# A nanobody interface with a Knr4/Smi1-like protein

## The starting design and its footprint

The starting design is a nanobody that rests its CDR2 and CDR3 loops against a Knr4/Smi1-like domain-containing protein from Oscillatoriales, possibly represented here by a single domain. Every structure and effect on binding described below comes from computation, not experiment.

Target sequence: MNHILIQDSAHHPQLFVWNGAIPANRLQTWLEKRNLKLPNDLIELWEMTGGGELFESETILSPFGDRNLGDDIDSVNELHHTQGMTQEYLLFHIGTGLSAVRLTDGRYVTLSDSYQELSKFLTLADWYRDELRSEYGSRYKLDALLV

Starting nanobody sequence: QVQLQESGGGLVQAGGSLRLSCAASGNTVSRYLIGWYRQAPGKERELVASINRAGIINYADSVKGRFTISRDNAKNTVYLQMNSLKPEDTAVYYCAAAEYRSYLDYGLSIDAYPYWGQGTQVTVSS

Here is the predicted structure of the unmutated complex.
């Protein structure tokens, strides 16, 4: 569970536009059809939120997104595979950069435009803190006192 | 909030080519779903081509293979390259931008696009 991301979402709902919860059985079917084994914290985030837009510009891709909106995980990954991203990566975030699950070991990574690994994270919480919150935390005053 | 300015319209003979530009200011163009729309006299405004935040492109069937949409983030501009033009392509061409929330609220309707350019006339003579 990515507690800091969920807390930020609850305290700043205007900055987190979610698609809505995905039923666990529906998400499990989606994973099985693709023979995907993904980190539990990403699965939990999708179950709770369905992916969406963060900080007005960052996208958490959705298993049940919209191709035309640009948050459909299948369509976005298909595009990047045609552009040279190897099948070992599943993108789950686009925006300031590209972020993926490395399917060989379940680590979170960031990728350059040429799909070279830049940073690695063990948990989604560490990824969120270092990749997004570090950039947007001061801009949107995410550490302000709770009301 | 983004402001859009079209350019590149004009009169061209059938079979010719034009390149339309949609220059964005006030925000980065890559944040938006960008659509080129056109409206011929007496007709409804119709989608011609779109490019979303992820770079995924769609074309209307009537222009597929003849028109190419592209985005240049360094110039904050979206282009519509129009080749093999036909008299039926005669219309005012509009650039439009949609935010993520607008698309979620209005779906695929034209109402999802709060930001529009002024339009540029394309006239294809026979």

Residues are numbered sequentially along each chain, without an antibody numbering scheme. Both CDRs meet the target loop running from Asp66 to Asp71. From CDR2, the binder's Asn52 and Asn58 hydrogen-bond to this loop, Arg53 reaches the neighbouring strands, and Ile56 lies against a helix. From CDR3, Tyr100 and Tyr103 flank the target's Leu69. Each step makes one or more swaps in the parent sequence, the best design so far, and is judged against it.

## CDR3 around the target's Leu69

Step 1 combines p.Tyr100Lys and p.Tyr103Leu. The binder's Tyr100 contacts the target's Val17, Gly52, Glu53, Leu69 and Asp71, hydrogen-bonding to Asn19 and Asp71, while Tyr103 lies against Asp66, Asn68 and Leu69. The variant is dropped, as it is predicted to bind worse. It has no dependable placement, but lysine's attraction to nearby acids apparently cannot make up for losing both rings.

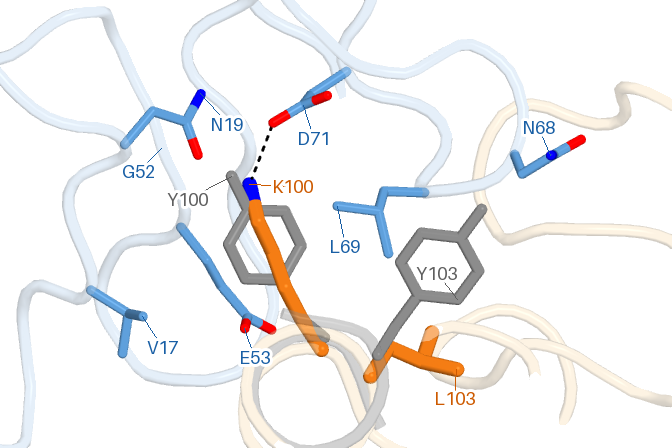
Swaps p.Tyr100Lys and p.Tyr103Leu near target Asn19, Leu69 and Asp71, with old side chains gray, new ones orange and target residues blue. Only one of the repeated predictions is pictured each time, with dashes for its possible hydrogen bonds; the discussion ignores those that don't recur across predictions.

Step 2 pairs p.Tyr103Ser with p.Leu104Thr, altering the ring beside the target loop and a leucine that only grazes the target's Val17, Asn19 and Leu69. In the computational screen, the pair is predicted to weaken binding greatly. The pose is uncertain; two small polar side chains probably leave Leu69 poorly covered.

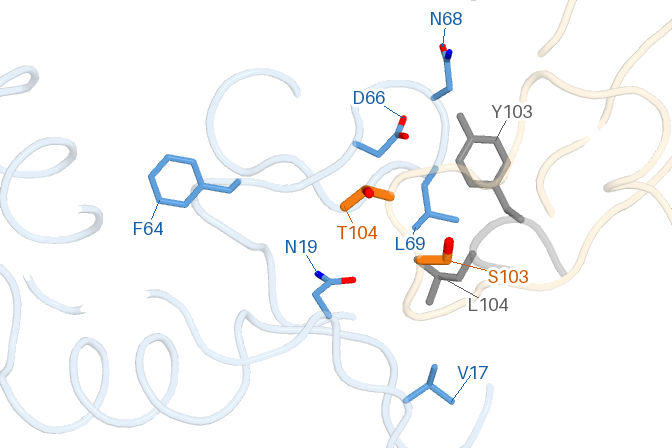
Swaps p.Tyr103Ser and p.Leu104Thr, overlaid on the parent's pose near target Asp66, Asn68 and Leu69.

Step 3 brings p.Arg101Ala, at a residue that just brushes the target's Gln14, together with p.Tyr103Phe on the ring beside the loop. With both swaps, the complex is expected to be far less stable. No reliable pose emerges. Phenylalanine lacks only tyrosine's hydroxyl, so that group may matter, but the missing arginine could equally be responsible.

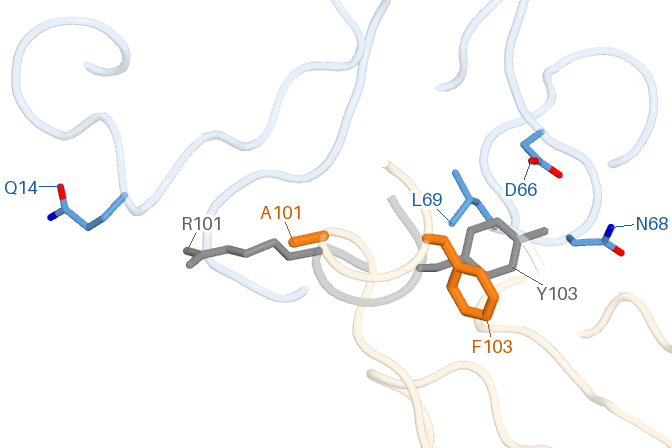
Swaps p.Tyr103Phe and p.Arg101Ala with target Gln14, Asp66, Asn68 and Leu69.

## The edge of CDR2

Step 4 is p.Ile57Thr, at a binder residue in marginal contact with the target's Arg67. The variant brings no predicted gain or loss, and the parent sequence stays. Thr57 makes a backbone hydrogen bond to Arg67, which needs no particular side chain and seems to add little.

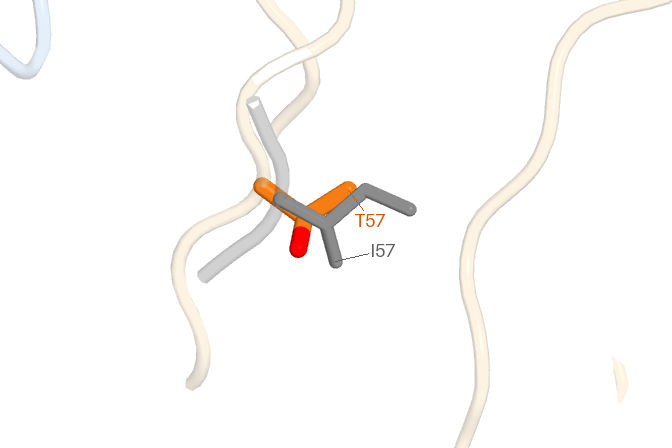
Swap p.Ile57Thr, with no target residue near enough to draw.

## CDR3 between Asn19 and Asp71

Step 5 introduces p.Tyr100Arg and p.Leu104Arg, replacing the tyrosine that bridges the target's Asn19 and Asp71 and the leucine that skims Val17. The screen predicts weaker binding. The variant cannot be placed with confidence, and either swap could contribute, though the tyrosine has much more contact to lose.

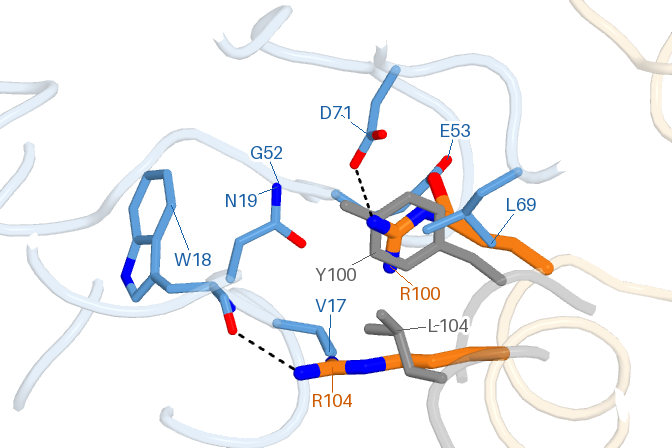
Swaps p.Tyr100Arg and p.Leu104Arg near target Val17, Asn19, Glu53 and Asp71.

Step 6 makes p.Tyr100Leu alone, at that same bridge. Once the binder acquires it, the modelled complex is less stable. The pose is again unresolved, but the loss now belongs to one position. Leucine is hydrophobic yet has neither a flat ring nor a hydroxyl, suggesting that this site needs more than nonpolar bulk.

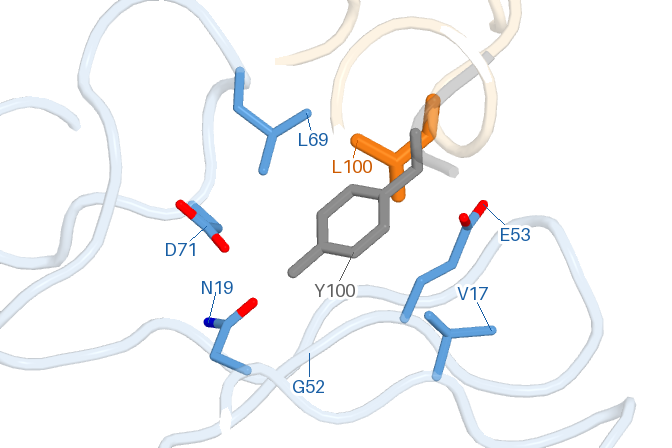
Swap p.Tyr100Leu among target Val17, Asn19, Leu69 and Asp71.

## The two CDRs along the target loop

Step 7 joins p.Ala54His and p.Asn58Lys in CDR2. Ala54 sits against the target's Gly70, and Asn58 hydrogen-bonds to Arg67 and Asn68. This variant is dropped, with much worse predicted binding. Without a trustworthy pose, the causes remain conjecture: histidine may crowd Gly70, and lysine may be repelled by Arg67.

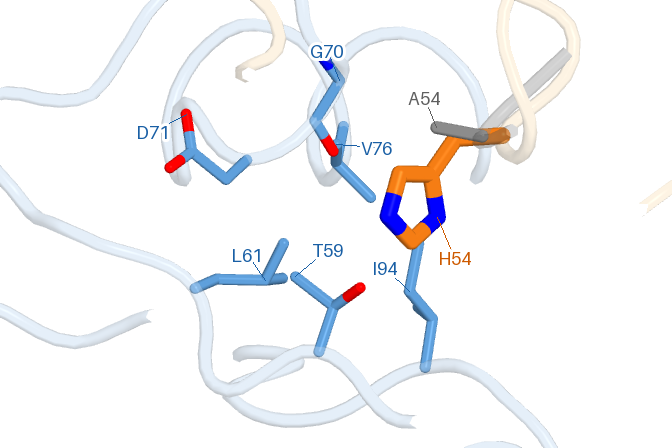
Swap p.Ala54His, overlaid on the parent's pose near target Thr59, Gly70 and Val76.

Step 8 applies p.Tyr100Ala and p.Tyr103Arg to the binder rings flanking the target's Leu69. Together they are predicted to weaken binding severely. No settled pose results. Alanine would vacate most of the space Tyr100 fills, and any pairing of arginine with the target's Asp66 apparently fails to compensate.

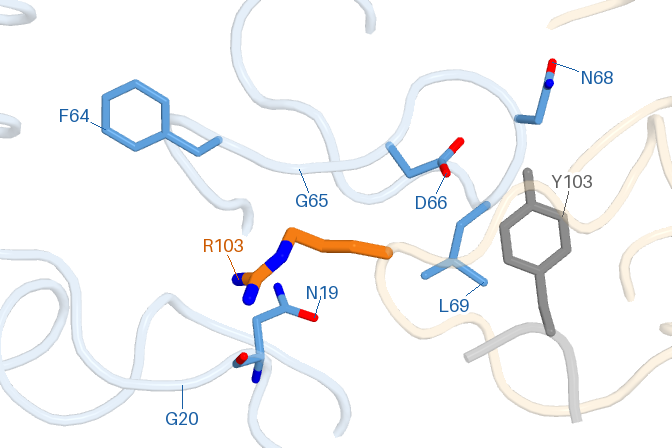
Swap p.Tyr103Arg, overlaid on the parent's pose near target Asp66, Asn68 and Leu69.

Step 9 is p.Asn52His. The binder's Asn52 hydrogen-bonds to the backbone of the target's Arg67 and Asn68 and nestles against Asn68, Leu69 and Gly70. Given this swap, the complex is expected to be much less stable. Its geometry is uncertain, but a bulkier imidazole probably cannot fit where the compact amide meets the backbone.

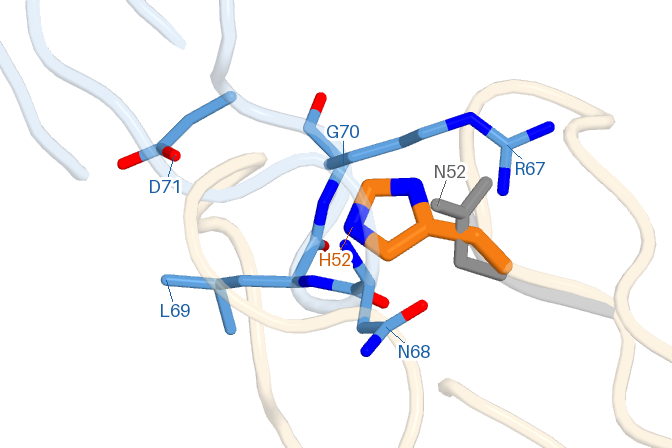
Swap p.Asn52His, overlaid on the parent's pose beside target Arg67 to Asp71.

## The CDR3 rim near Val17

Step 10 combines p.Ala98Leu, at a position without steady target contact, and p.Leu104Arg, where leucine lightly touches the target's Val17, Asn19 and Leu69. The variant is a keeper, predicted to bind better, and becomes the parent sequence. Arg104 hydrogen-bonds to the backbone of target Trp18 and leans on Leu69, while the binder's Leu108 loses contact with Asn68. Leu98 still makes no steady contact. Arginine's long stem and polar tip plausibly suit this rim, although leucine could help by shaping CDR3, and neither swap is isolated. Their joint gain does suggest that Tyr100 was the costly loss in step 5.

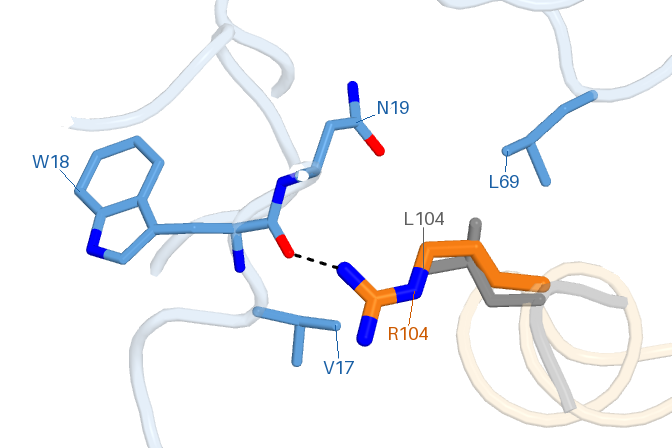
Swap p.Leu104Arg with target Val17, Trp18, Asn19 and Leu69.

## CDR2 against the helix and strands

Step 11 makes p.Ile56Val, shortening a side chain that now touches the target's Arg67 and Ser75. The screen predicts a large weakening of binding. Val56 keeps Arg67 but trades Ser75 for Leu79. Elsewhere, the binder's Asn52 gains contact with Gly70 but loses its bond to the Asn68 backbone, and Arg31 leaves the target's Ser57. Isoleucine's extra carbon may help seat CDR2, though these shifts hardly explain so large an effect.

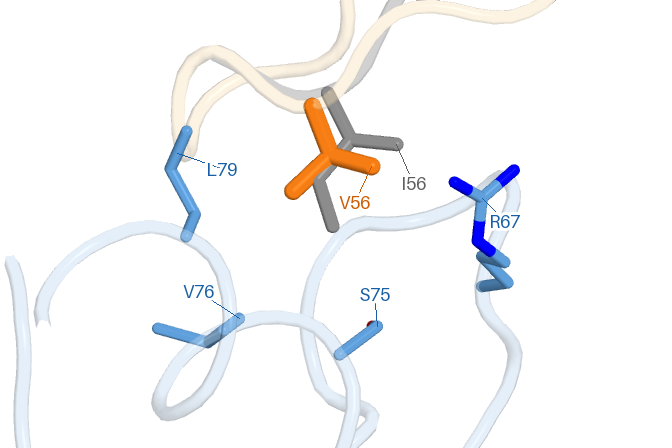
Swap p.Ile56Val with target Arg67, Ser75, Val76 and Leu79.

Step 12 couples p.Arg53Ile with p.Tyr100Met. The binder's Arg53 forms a salt bridge with the target's Glu53 and a hydrogen bond to the Ser57 backbone; Tyr100 still spans Asn19 and Asp71. With these swaps, the modelled complex is far less stable. Ile53 meets Thr59 and Gly70 and bonds backbone to backbone with Leu69, while the binder's Arg31 takes over the salt bridge. Met100 retains only Leu69 and Asp71, without the tyrosine's hydrogen bonds, a likely source of the loss.

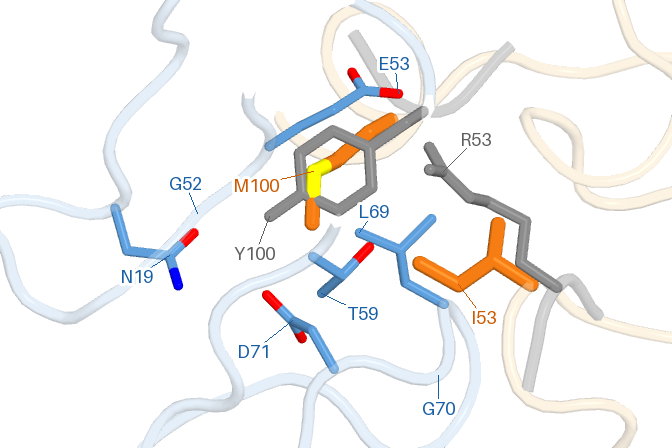
Swaps p.Tyr100Met and p.Arg53Ile near target Glu53, Thr59, Leu69 and Asp71.

Step 13 makes p.Arg53Ile alone, replacing the arginine that engages the target's Glu53 and Ser57. The variant is predicted to bind better and is kept as the new parent sequence. Ile53 rests against Thr59, Leu69 and Gly70, with a main-chain hydrogen bond to Leu69. The binder's Ala54 gains contact with Val76, and its Arg31 no longer sits near the like-charged target Arg139, although Ile56 loses Arg67. Close nonpolar contact seems worth more here than a salt bridge, which is costly to strip of water. The comparison also assigns the loss in step 12 to Met100.

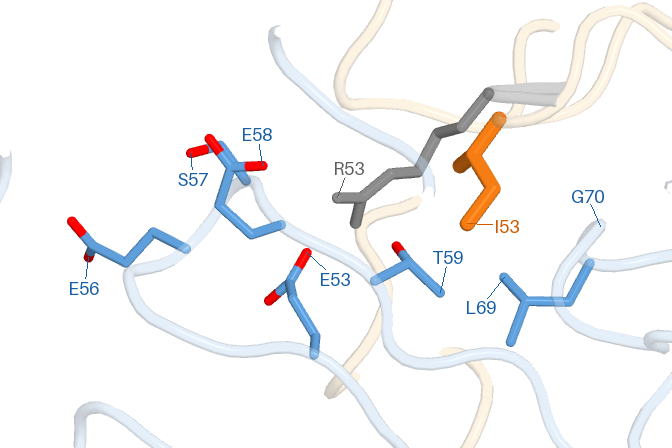
Swap p.Arg53Ile with target Glu53, Ser57, Thr59, Leu69 and Gly70.

## The margins of CDR1 and CDR2

Step 14 revisits p.Ile57Thr, at a position that now has no steady target contact. The swap is predicted to leave binding essentially unchanged and is not retained. Thr57 also stays clear of the target, which probably explains the tolerance, although the binder's Asn52 loses its bond to the Asn68 backbone.

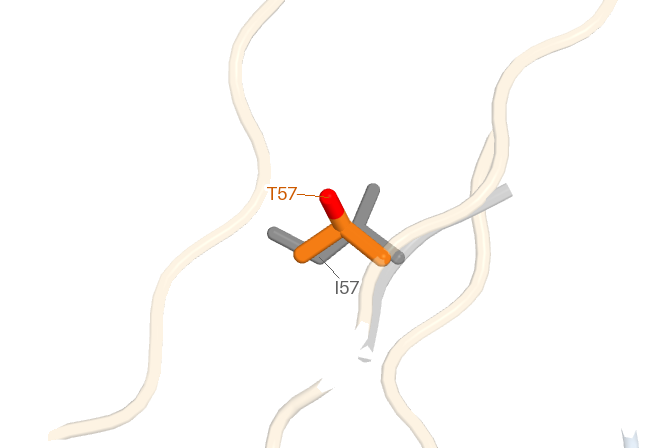
Swap p.Ile57Thr, with no target residue within drawing range.

Step 15 combines that same p.Ile57Thr with p.Leu33Val in CDR1, where leucine grazes the target's Asn68 and Leu69. With both, the complex is expected to be about as stable as before, so the parent sequence stands. Val33 settles against Leu69 and the binder's Arg104 bonds to the Asn19 backbone, while Ile53 loses Leu69 and Asn52 loses its Asn68 bond. These small changes may cancel.

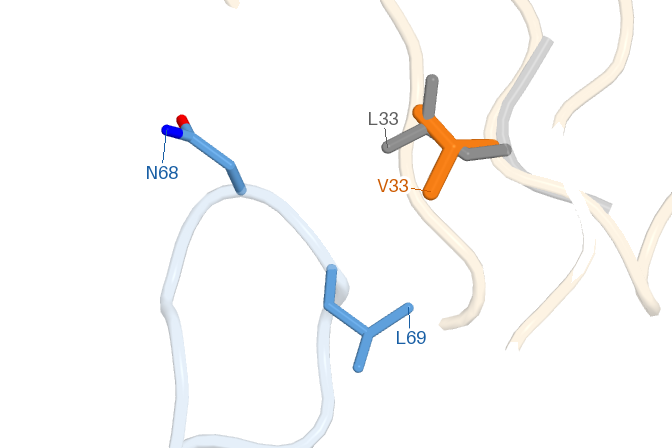
Swap p.Leu33Val beside target Asn68 and Leu69.

## Contacts at Glu56 and Asp66

Step 16 pairs p.Arg31Tyr with p.Tyr103Lys. The binder's Arg31 lies against the target's Glu56 and Ser57, bonding to the Glu56 backbone, and Tyr103 now adds a hydrogen bond to Asp66 to its loop contacts. The variant is dropped, with far worse predicted binding. No credible pose separates the swaps, but removing a cation near Glu56 and a ring beside Leu69 could both hurt.

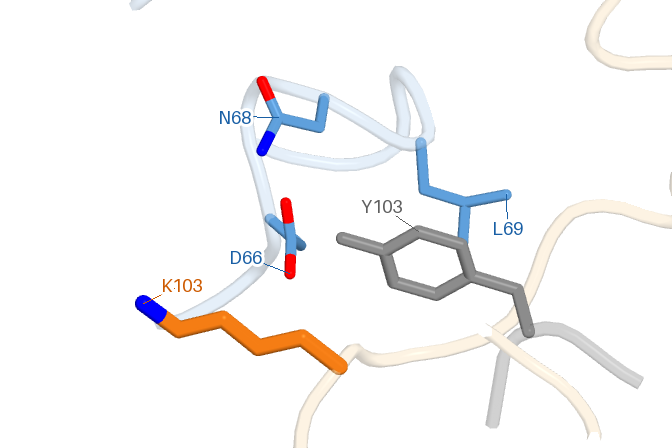
Swap p.Tyr103Lys, overlaid on the parent's pose near target Asp66, Asn68 and Leu69.

Step 17 is p.Tyr103Trp alone, enlarging the ring that touches the target's Asp66, Asn68 and Leu69. In the screen, it is predicted to weaken binding sharply. Trp103 still hydrogen-bonds to Asp66 and contacts Leu69, but loses Asn68. The indole may fit the loop's contour poorly, though the contacts only partly account for the drop.

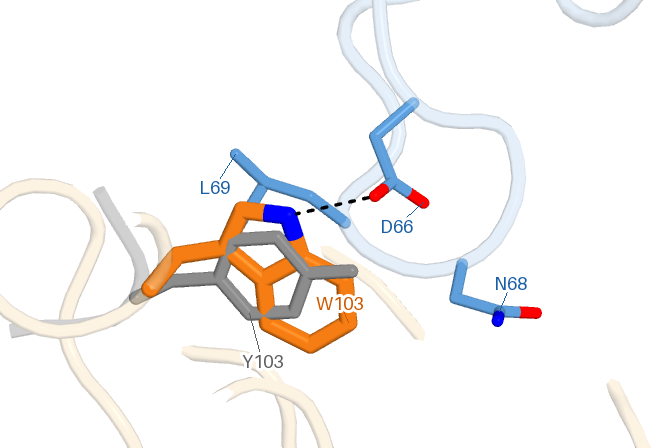
Swap p.Tyr103Trp with target Asp66, Asn68 and Leu69.

Step 18 applies p.Tyr100His and p.Tyr103His to the tyrosines that flank the target's Leu69 and bond to Asp71 and Asp66, respectively. Assuming both swaps, the complex is predicted to be far less stable. Its pose is unreliable. Histidine is aromatic and can hydrogen-bond, but is probably too short and polar to reproduce both tyrosines' contacts.

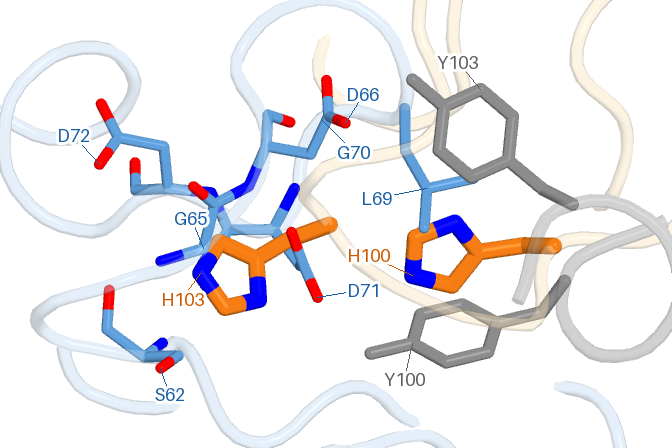
Swaps p.Tyr100His and p.Tyr103His, overlaid on the parent's pose near target Asp66, Leu69 and Asp71.

## The assembled interface

The best design is that of step 13, carrying p.Arg53Ile, p.Ala98Leu and p.Leu104Arg. It is predicted to bind far better than the starting design, with a confidently modelled interface. Here the binder's Arg104 touches the target's Val17 and hydrogen-bonds to Asn19, while Arg101 bonds to the Gln14 backbone.

Final nanobody sequence: QVQLQESGGGLVQAGGSLRLSCAASGNTVSRYLIGWYRQAPGKERELVASINIAGIINYADSVKGRFTISRDNAKNTVYLQMNSLKPEDTAVYYCAALEYRSYRDYGLSIDAYPYWGQGTQVTVSS

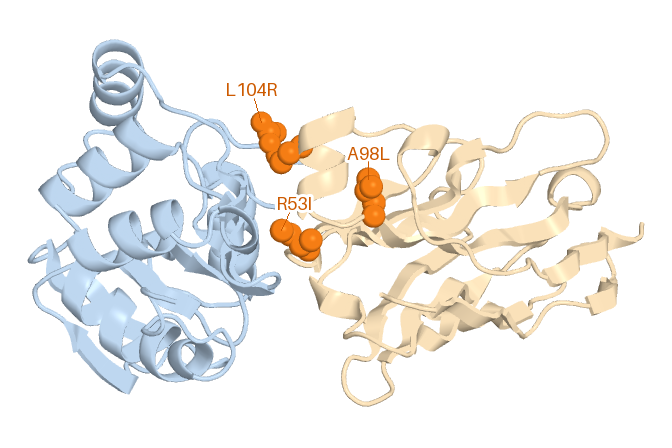
The whole final complex, with the target pale blue, the binder pale orange and side chains that differ from the start as orange spheres.

## What this target wants from a binder

The predictions favor a binder that encloses the target's Leu69 and hydrogen-bonds to the loop around it. In CDR3, that means tyrosine at binder position 100, bridging Asn19 and Asp71, and at 103, reaching Asp66. Arginine at 104 is favored in company with leucine at 98. In CDR2, the predictions favor a compact asparagine at 52 against the loop backbone, a nonpolar isoleucine at 53 beside Thr59 and Gly70, and isoleucine at 56 against the helix. Ala54, Asn58, Arg31 and Arg101 are prudently retained, though each was changed only alongside another swap. Position 57 tolerates threonine, and 33 appears to tolerate valine.

The predictions disfavor histidine at 52, valine at 56 and every tested replacement of either tyrosine, most clearly leucine or methionine at 100 and tryptophan at 103. Although the site is acidic, they give no support to trading a closely fitted ring for a positive charge.